# Shaping a minibinder for DICTH_1339

Our target was DICTH_1339, a putative regulatory protein from Dictyoglomus thermophilum. Its binding site combined hydrophobic strands, exposed backbone, and neighboring helices and loops bearing charged side chains.

Target sequence: MKLVNIGFGNMVVSSRIVAIISPDSAPIKRFLSDAKTRNELIDATYGRKTRAVLVLDSGHIVLSALHPETIAARIEGGDKEEESY

The starting minibinder, 94 residues long: SFDKKADKAAKKVAKKFKKAKPTDKIVAELLKELRKIAKEIADDYDEKFKDFVSKKNEEKLARLALRKLREGNPVGETLLFILIYALAKALLEQ

Co-folded model of the target and the binder:
């Protein structure tokens, strides 16, 4: 079981993450709104700009201020240097 | 554009599978159809939308989408959209 830091020390079990996406398209904006309405949205940005959207195998959606490629690299590489805040 | 074609296709597929039980057989059928769609529209693929879905997680995402569709949760349609993007990206990367 591997934990991945998704910003600000928030850790997610990497095997629970089934998709990492950017928030840039209208279908994704609708997706976030729908998830929020259904209490399936977890905001881990700490007020910073949302850069990545994580889809968990439970159906919960997690927002992160880290770039999608940063989180993807942490999942694939295992041990990583911690990124700044 | 790819995103508009993918969104339209996701809506059509969501209708087809909206009450399907997420069995291994139905998940395989869904993925087969989504791969066909991804192949049909791959030439329009647009890297502006970033998506990272490992091969191993394609099935998990498909099963999650079926579960959400069966619940009547509109998130399910968007999960199909994400899958189409991921499958097209995988085709172009080989």
């Amino acid at each position: 079981m591997k934990l991945v830091n998704i910003g600000f020390g928030n850790m997610v079990v990497s095997s629970r993450i089934v998709a990492i996406i950017s928030p840039d398209s209208a279908p994704i904006k609708r997706f976030l709104s729908d998830a929020k309405t259904r209490n399936e949205l977890i905001d881990a940005t700490y007020g910073r700009k949302t850069r990545a959207v994580l889809v968990l195998d439970s159906g919960h959606i997690v927002l992160s201020a880290l770039h999608p490629e940063t989180i993807a690299a942490r999942i694939e590489g295992g041990d990583k240097e911690e990124e700044s805040y | 554009s790819f995103d508009k074609k993918a969104d339209k296709a996701a809506k059509k597929v969501a209708k087809k599978f909206k009450k399907a039980k997420p069995t291994d057989k139905i998940v395989a059928e869904l993925l087969k159809e989504l791969r066909k769609i991804a192949k049909e529209i791959a030439d329009d693929y647009d890297e502006k939308f970033k998506d990272f879905v490992s091969k191993k997680n394609e099935e998990k995402l498909a099963r999650l989408a079926l579960r959400k569709l069966r619940e009547g949760n509109p998130v399910g349609e968007t999960l199909l959209f994400i899958l189409i993007y991921a499958l097209a990206k995988a085709l172009l990367e080989q």

All structures and outcomes here were computed, not measured. Every swap was in the binder, and each round began from the running best, initially the starting design.

## Round 1: Leu64Gln and Asn73Asp

When it came to Leu64Gln and Asn73Asp, predicted binding suffered. Position 64 traded packing against target Gly59 for a hydrogen bond to the target's Leu56 backbone. Asp73 formed a salt bridge with target Arg38, where asparagine had hydrogen-bonded, but brought negative charge near target Glu40. Either swap could have been responsible.

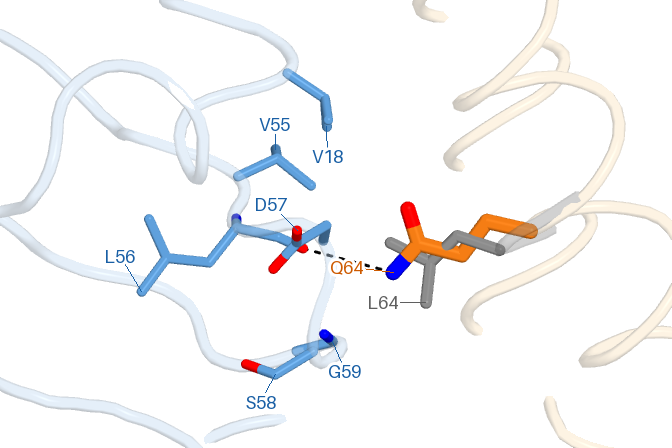
Leu64Gln near target Leu56 and Gly59, with the old side chain gray, the new one orange and target residues blue. Each close-up shows one of several predicted models, with close polar atoms joined by dashes; a bond that most other predictions lack is treated as absent in the text.

## Round 2: Lys19Gly and Asn73Asp

The binder bearing Lys19Gly and Asn73Asp underperformed the running best in the prediction. Loop position 19 had no lasting target contact either way. Asp73 again paired with target Arg38 beside Glu40, suggesting that repulsion outweighed the salt bridge, although glycine might also have loosened the binder.

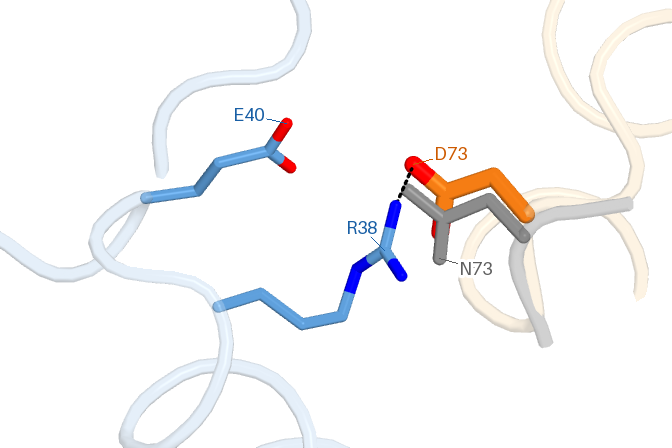
Asn73Asp beside target Arg38 and Glu40.

## Round 3: Glu29Ala and Lys60Arg

Relative to the running best, Glu29Ala with Lys60Arg seemed to favor formation of the modelled complex. Position 29 lay off the interface. In helix 3, Arg60 kept lysine's packing against target Val18, adding a salt bridge to target Asp57 and a hydrogen bond to the target's Ser15 backbone. Arginine's broad, charged tip can serve several partners, which plausibly helped. Both swaps were carried forward.

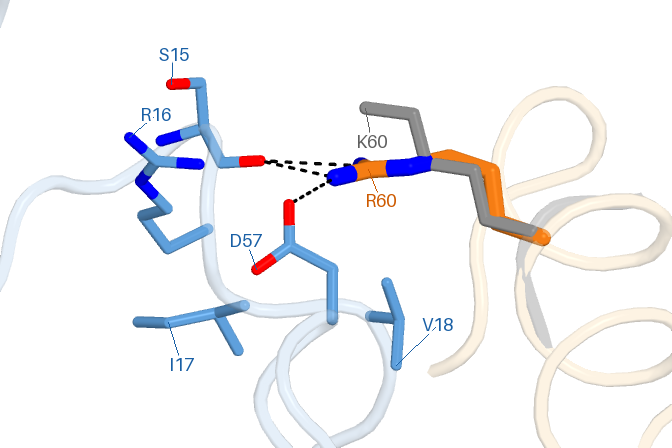
Lys60Arg with target Ser15, Val18 and Asp57.

## Round 4: Asp3Ser and Asp51Val

With Asp3Ser and Asp51Val, the binder was predicted to bind more avidly. Position 3 went from no steady contact to grazing target Ser25. In the binder's loop before helix 3, Asp51 had only brushed target Ile20 and Ile21, whereas valine settled against Ile21. A nonpolar side chain probably suited those neighbors better, though its effect was not isolated. Both swaps stayed.

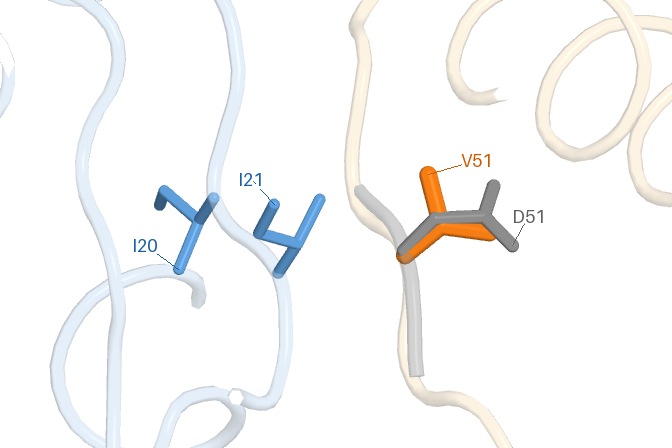
Asp51Val beside target Ile20 and Ile21.

## Round 5: Asp7Glu and Asn73Leu

As for Asp7Glu and Asn73Leu, predicted binding suffered. In helix 1, Glu7 still touched target Pro27 but lost aspartate's salt bridge to target Arg30. Leu73 rested against target Arg38 but could not reproduce asparagine's hydrogen bonds to Arg38 and Glu40. Either polar loss may have mattered.

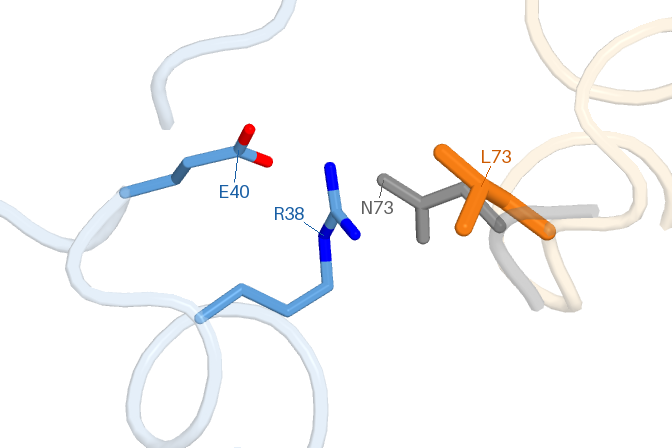
Asn73Leu with target Arg38 and Glu40.

## Round 6: Asn57Ile and Arg67Ile

The binder bearing Asn57Ile and Arg67Ile fell far below the running best in the prediction. In helix 3, Asn57 had hydrogen-bonded to the target backbone at Ile17, and Arg67 to that at Asp57. Isoleucine's side chain could do neither, and retaining contact with target Val18 at position 57 apparently did not suffice.

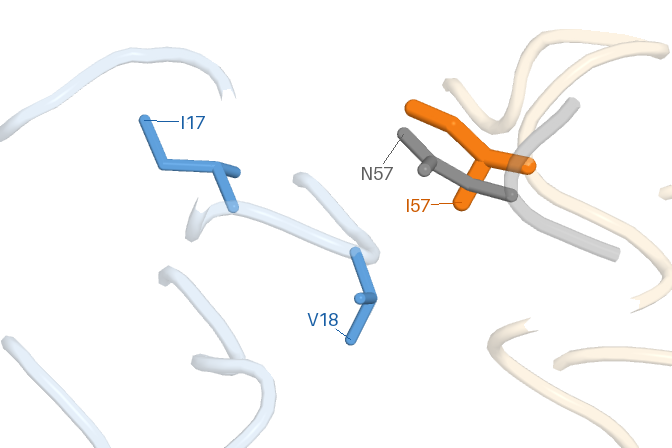
Asn57Ile beside target Ile17 and Val18.

## Round 7: Asp7Lys and Asn73Leu

Compared with the running best, Asp7Lys with Asn73Leu seemed to disfavor the modelled complex. Lys7 lost the contacts with target Pro27 and Arg30, and Leu73 again gave up its predecessor's hydrogen bonds. As in round 5, binder Lys68 also lost its salt bridge to target Glu40, hinting that leucine disturbed a wider polar network.

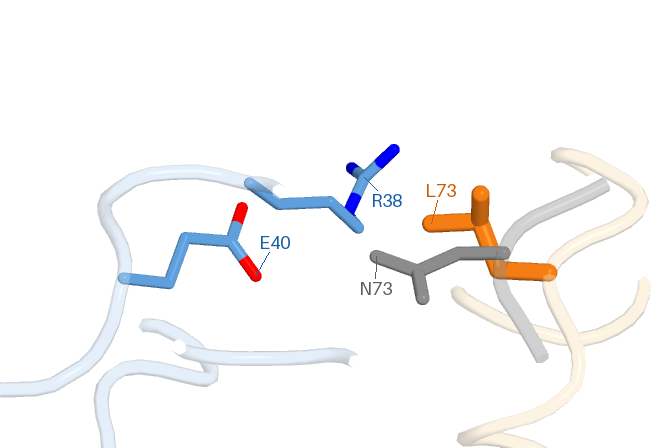
Asn73Leu next to target Arg38 and Glu40.

## Round 8: Phe52Tyr and Glu77Trp

With Phe52Tyr and Glu77Trp, the binder was expected to bind much as before. Tyr52 preserved the ring's contacts with target Pro68, Glu69 and Ala72 and added packing against target Ile20. In helix 4, Trp77 leaned on target Arg30, which glutamate had scarcely reached. Extra contact brought no evident benefit, and neither swap was kept.

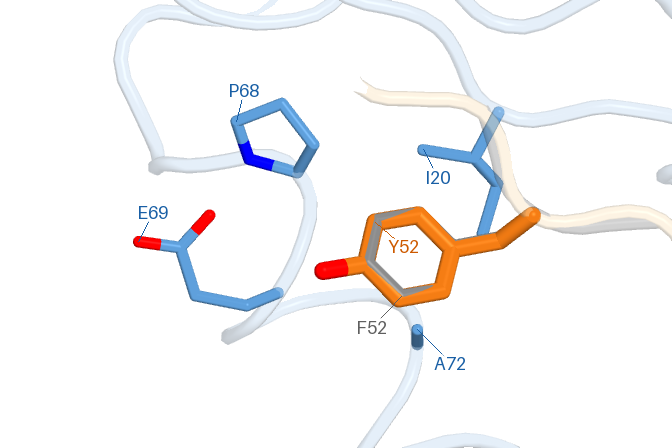
Phe52Tyr among target Ile20, Pro68, Glu69 and Ala72.

## Round 9: Lys50Pro and Phe52Val

In the case of Lys50Pro and Phe52Val, predicted binding suffered greatly. The loop kept its backbone pairing with target Ile20 and Ser22, but proline, lacking an amide hydrogen, lost a further hydrogen bond to Ser22. Both positions let go of target Pro68, and Val52 also missed target Glu69. Backbone pairing alone appeared insufficient.

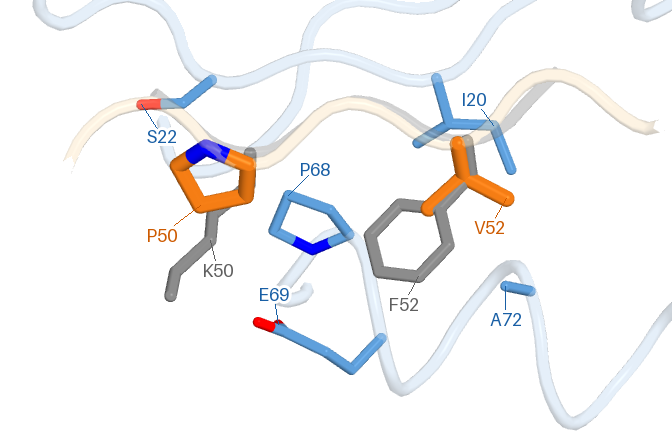
Lys50Pro and Phe52Val with target Ile20, Ser22, Pro68, Glu69 and Ala72.

## Round 10: Lys56His and Asn73Tyr

The binder bearing Lys56His and Asn73Tyr was predicted to underperform the running best by a wide margin. Position 56 lost only a glancing contact with target Asp79. Tyr73 still hydrogen-bonded to target Glu40 but no longer engaged target Arg38. Distant contacts shifted too, so the bulky ring may have altered how the binder sat.

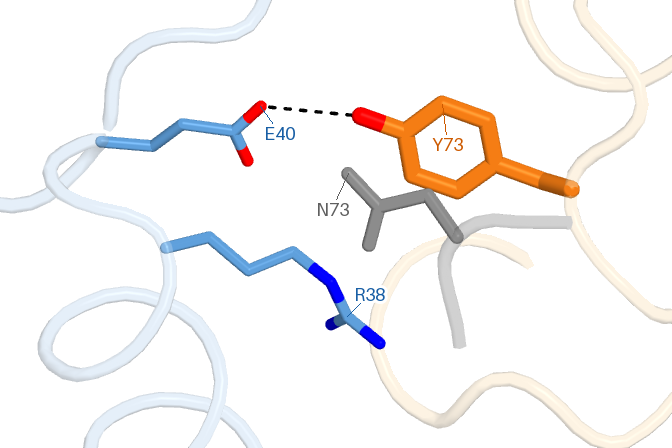
Asn73Tyr near target Arg38 and Glu40.

## Round 11: Asp7Ser and Phe52Ile

Relative to the running best, Asp7Ser with Phe52Ile appeared to disfavor computed complex formation. Ser7 lost the salt bridge to target Arg30. Ile52 reached target Pro68 and Ala72 but, like valine, missed Glu69. This fitted a preference for an aromatic ring, although the lost salt bridge offered another explanation.

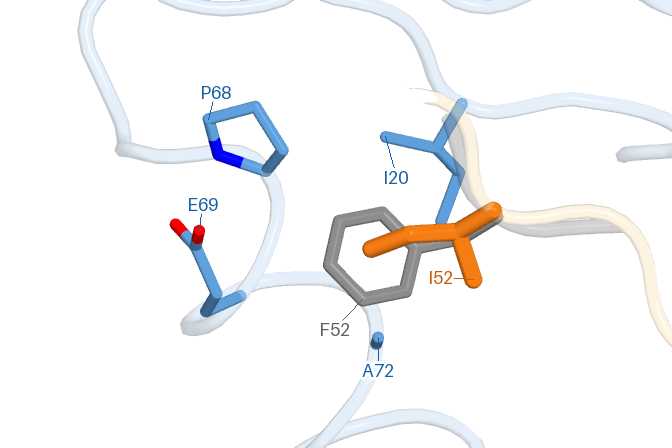
Phe52Ile among target Ile20, Pro68, Glu69 and Ala72.

## Round 12: Pro74Arg and Ile82Leu

With Pro74Arg and Ile82Leu, the binder was predicted to bind less avidly. Pro74 had rested against target Asp34 and Arg38; arginine formed a salt bridge with Asp34 but approached the target's like-charged Arg30. Further along helix 4, Leu82 retained target Ile21 while losing Ile28 and Phe31. Side-chain shape may therefore have mattered as well as hydrophobicity.

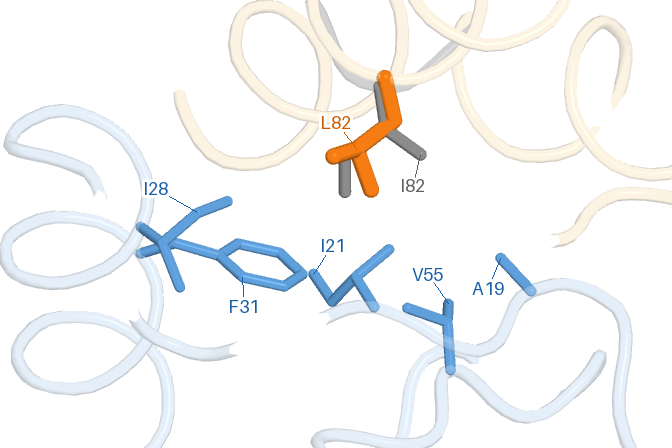
Ile82Leu with target Ile21, Ile28 and Phe31.

## Round 13: Thr78Glu and Phe81Tyr

On the matter of Thr78Glu and Phe81Tyr, predicted binding was essentially unaffected. Both helix 4 positions kept their packing. Glu78 gained a salt bridge to target Arg30 but lay near the target's acidic Asp34, while Tyr81 added a hydrogen bond to target Ser25. Repulsion and the cost of shedding water may have cancelled the gains. Neither swap was retained.

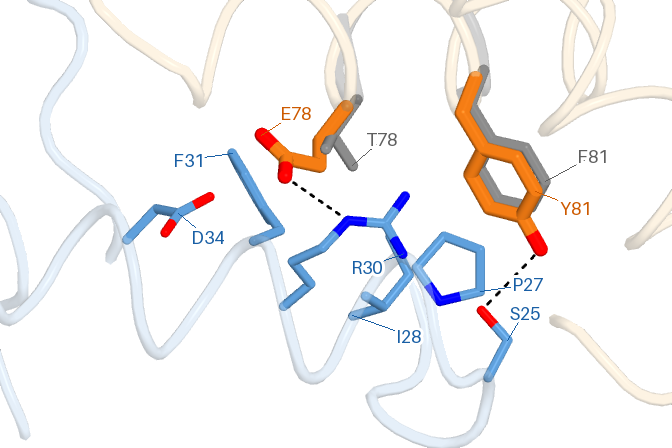
Thr78Glu and Phe81Tyr near target Ser25, Arg30, Phe31 and Asp34.

## Round 14: Asn57Asp and Asn73Ser

The binder bearing Asn57Asp and Asn73Ser slightly underperformed the running best in the prediction. Binder Asp57, lacking asparagine's donor group, lost the hydrogen bond to the target's Ile17 backbone, and Ser73 merely grazed target Arg38. New links may have softened the loss: binder Arg60 bonded to that same backbone, and binder Glu71 paired with Arg38.

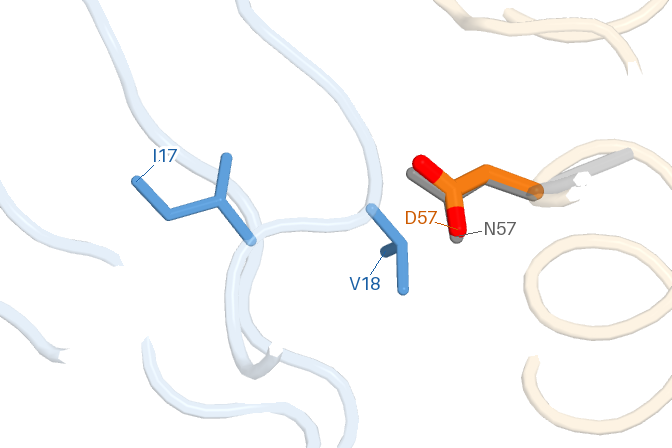
Asn57Asp beside target Ile17 and Val18.

## Round 15: Lys48Ser and Val75Thr

Against the running best, Lys48Ser with Val75Thr seemed to favor the modelled complex. Loop position 48 only skimmed target Ser22, before and after. In helix 4, Thr75 kept valine's contacts with target Phe31 and Asp34 and added Ala35, while binder Phe52 gained packing against target Ile20. Threonine may have suited this partly polar spot, but such small changes did not clearly explain the gain. Both swaps were carried forward.

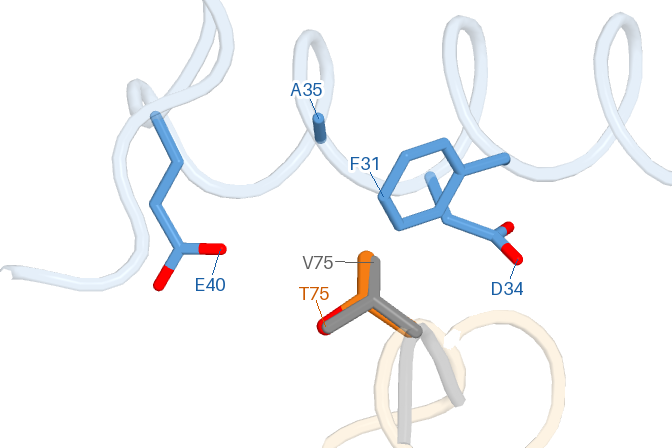
Val75Thr with target Phe31, Asp34 and Ala35.

## Round 16: Lys50Tyr and Arg60Asn

With Lys50Tyr and Arg60Asn, the binder was expected to hold the target about as before. Tyr50 kept its backbone hydrogen bonds and lay against target Ile20, Pro68 and Glu69, taking over the latter pair from binder Phe52. Asn60 lost arginine's links to target Ser15 and Asp57. Gains and losses perhaps balanced, and the running best stood.

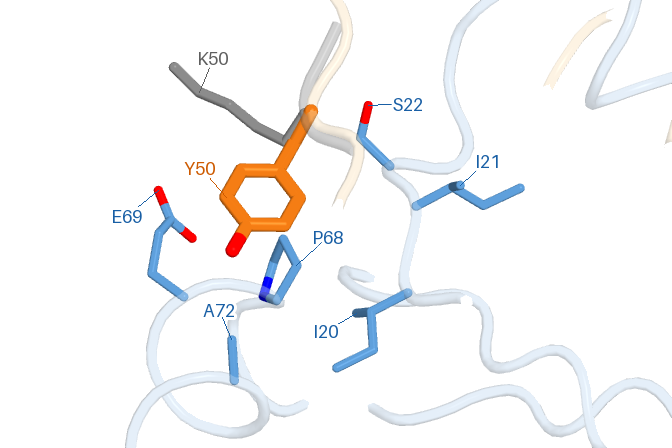
Lys50Tyr among target Ile20, Ser22, Pro68 and Glu69.

## Round 17: Phe49Thr and Arg67Leu

As for Phe49Thr and Arg67Leu, predicted binding hardly changed. In the loop, Thr49 kept contact with target Ile21 but lost Ile28. Leu67 gave up arginine's hydrogen bonds to the target backbone at Asp57 and Ser58. Arg67 thus looked dispensable, making Asn57Ile the likelier cause of the drop in round 6. Neither swap was kept.

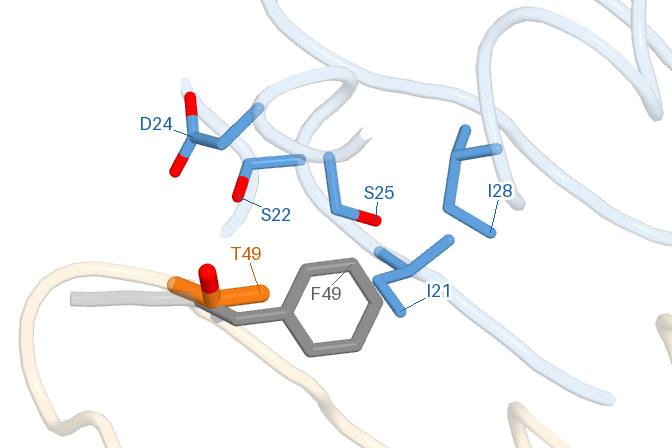
Phe49Thr near target Ile21 and Ile28.

## What this target wanted

The overall best came from round 15. It carried Asp3Ser, Glu29Ala, Lys48Ser, Asp51Val, Lys60Arg and Val75Thr, and was predicted to be far better than the start, with a confidently modelled interface.

Final sequence: SFSKKADKAAKKVAKKFKKAKPTDKIVAALLKELRKIAKEIADDYDESFKVFVSKKNEERLARLALRKLREGNPTGETLLFILIYALAKALLEQ

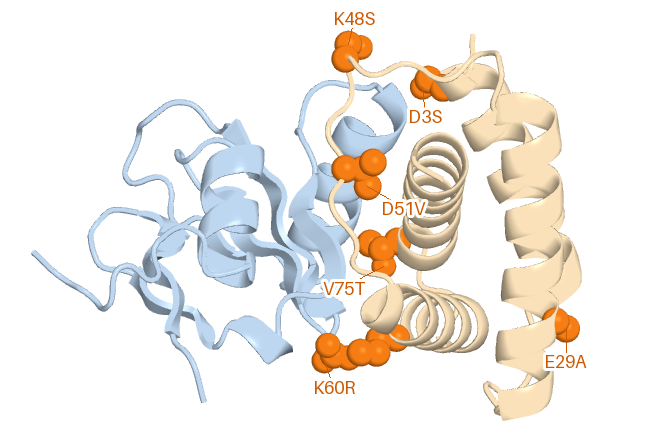
The final complex, with the target pale blue, the binder pale orange and side chains that differ from the start as orange spheres.

Because swaps came in pairs, preferences at single positions remained inferences. The predictions favored a binder loop whose backbone at positions 50 and 52 paired with target Ser22 and Ile20, with nonpolar valine at 51 and an aromatic ring at 52. In helix 3, they favored asparagine at 57, bonding to the target backbone, and arginine at 60, although the latter was replaceable alongside Lys50Tyr.

Around target Ile28 and Phe31, they favored close packing from helix 4, including binder Thr75 and Ile82. Nearby, they preferred binder Pro74, a neutral amide at 73 bridging target Arg38 and Glu40, and probably aspartate at 7 opposite target Arg30.

The predictions argued against proline at 50, aliphatic residues at 52, isoleucine at 57, and acidic, hydrophobic or bulky replacements at 73. They tolerated the paired changes at 49 and 67 and at 78 and 81, but gave no reward to designs whose new salt bridge also placed like charges together.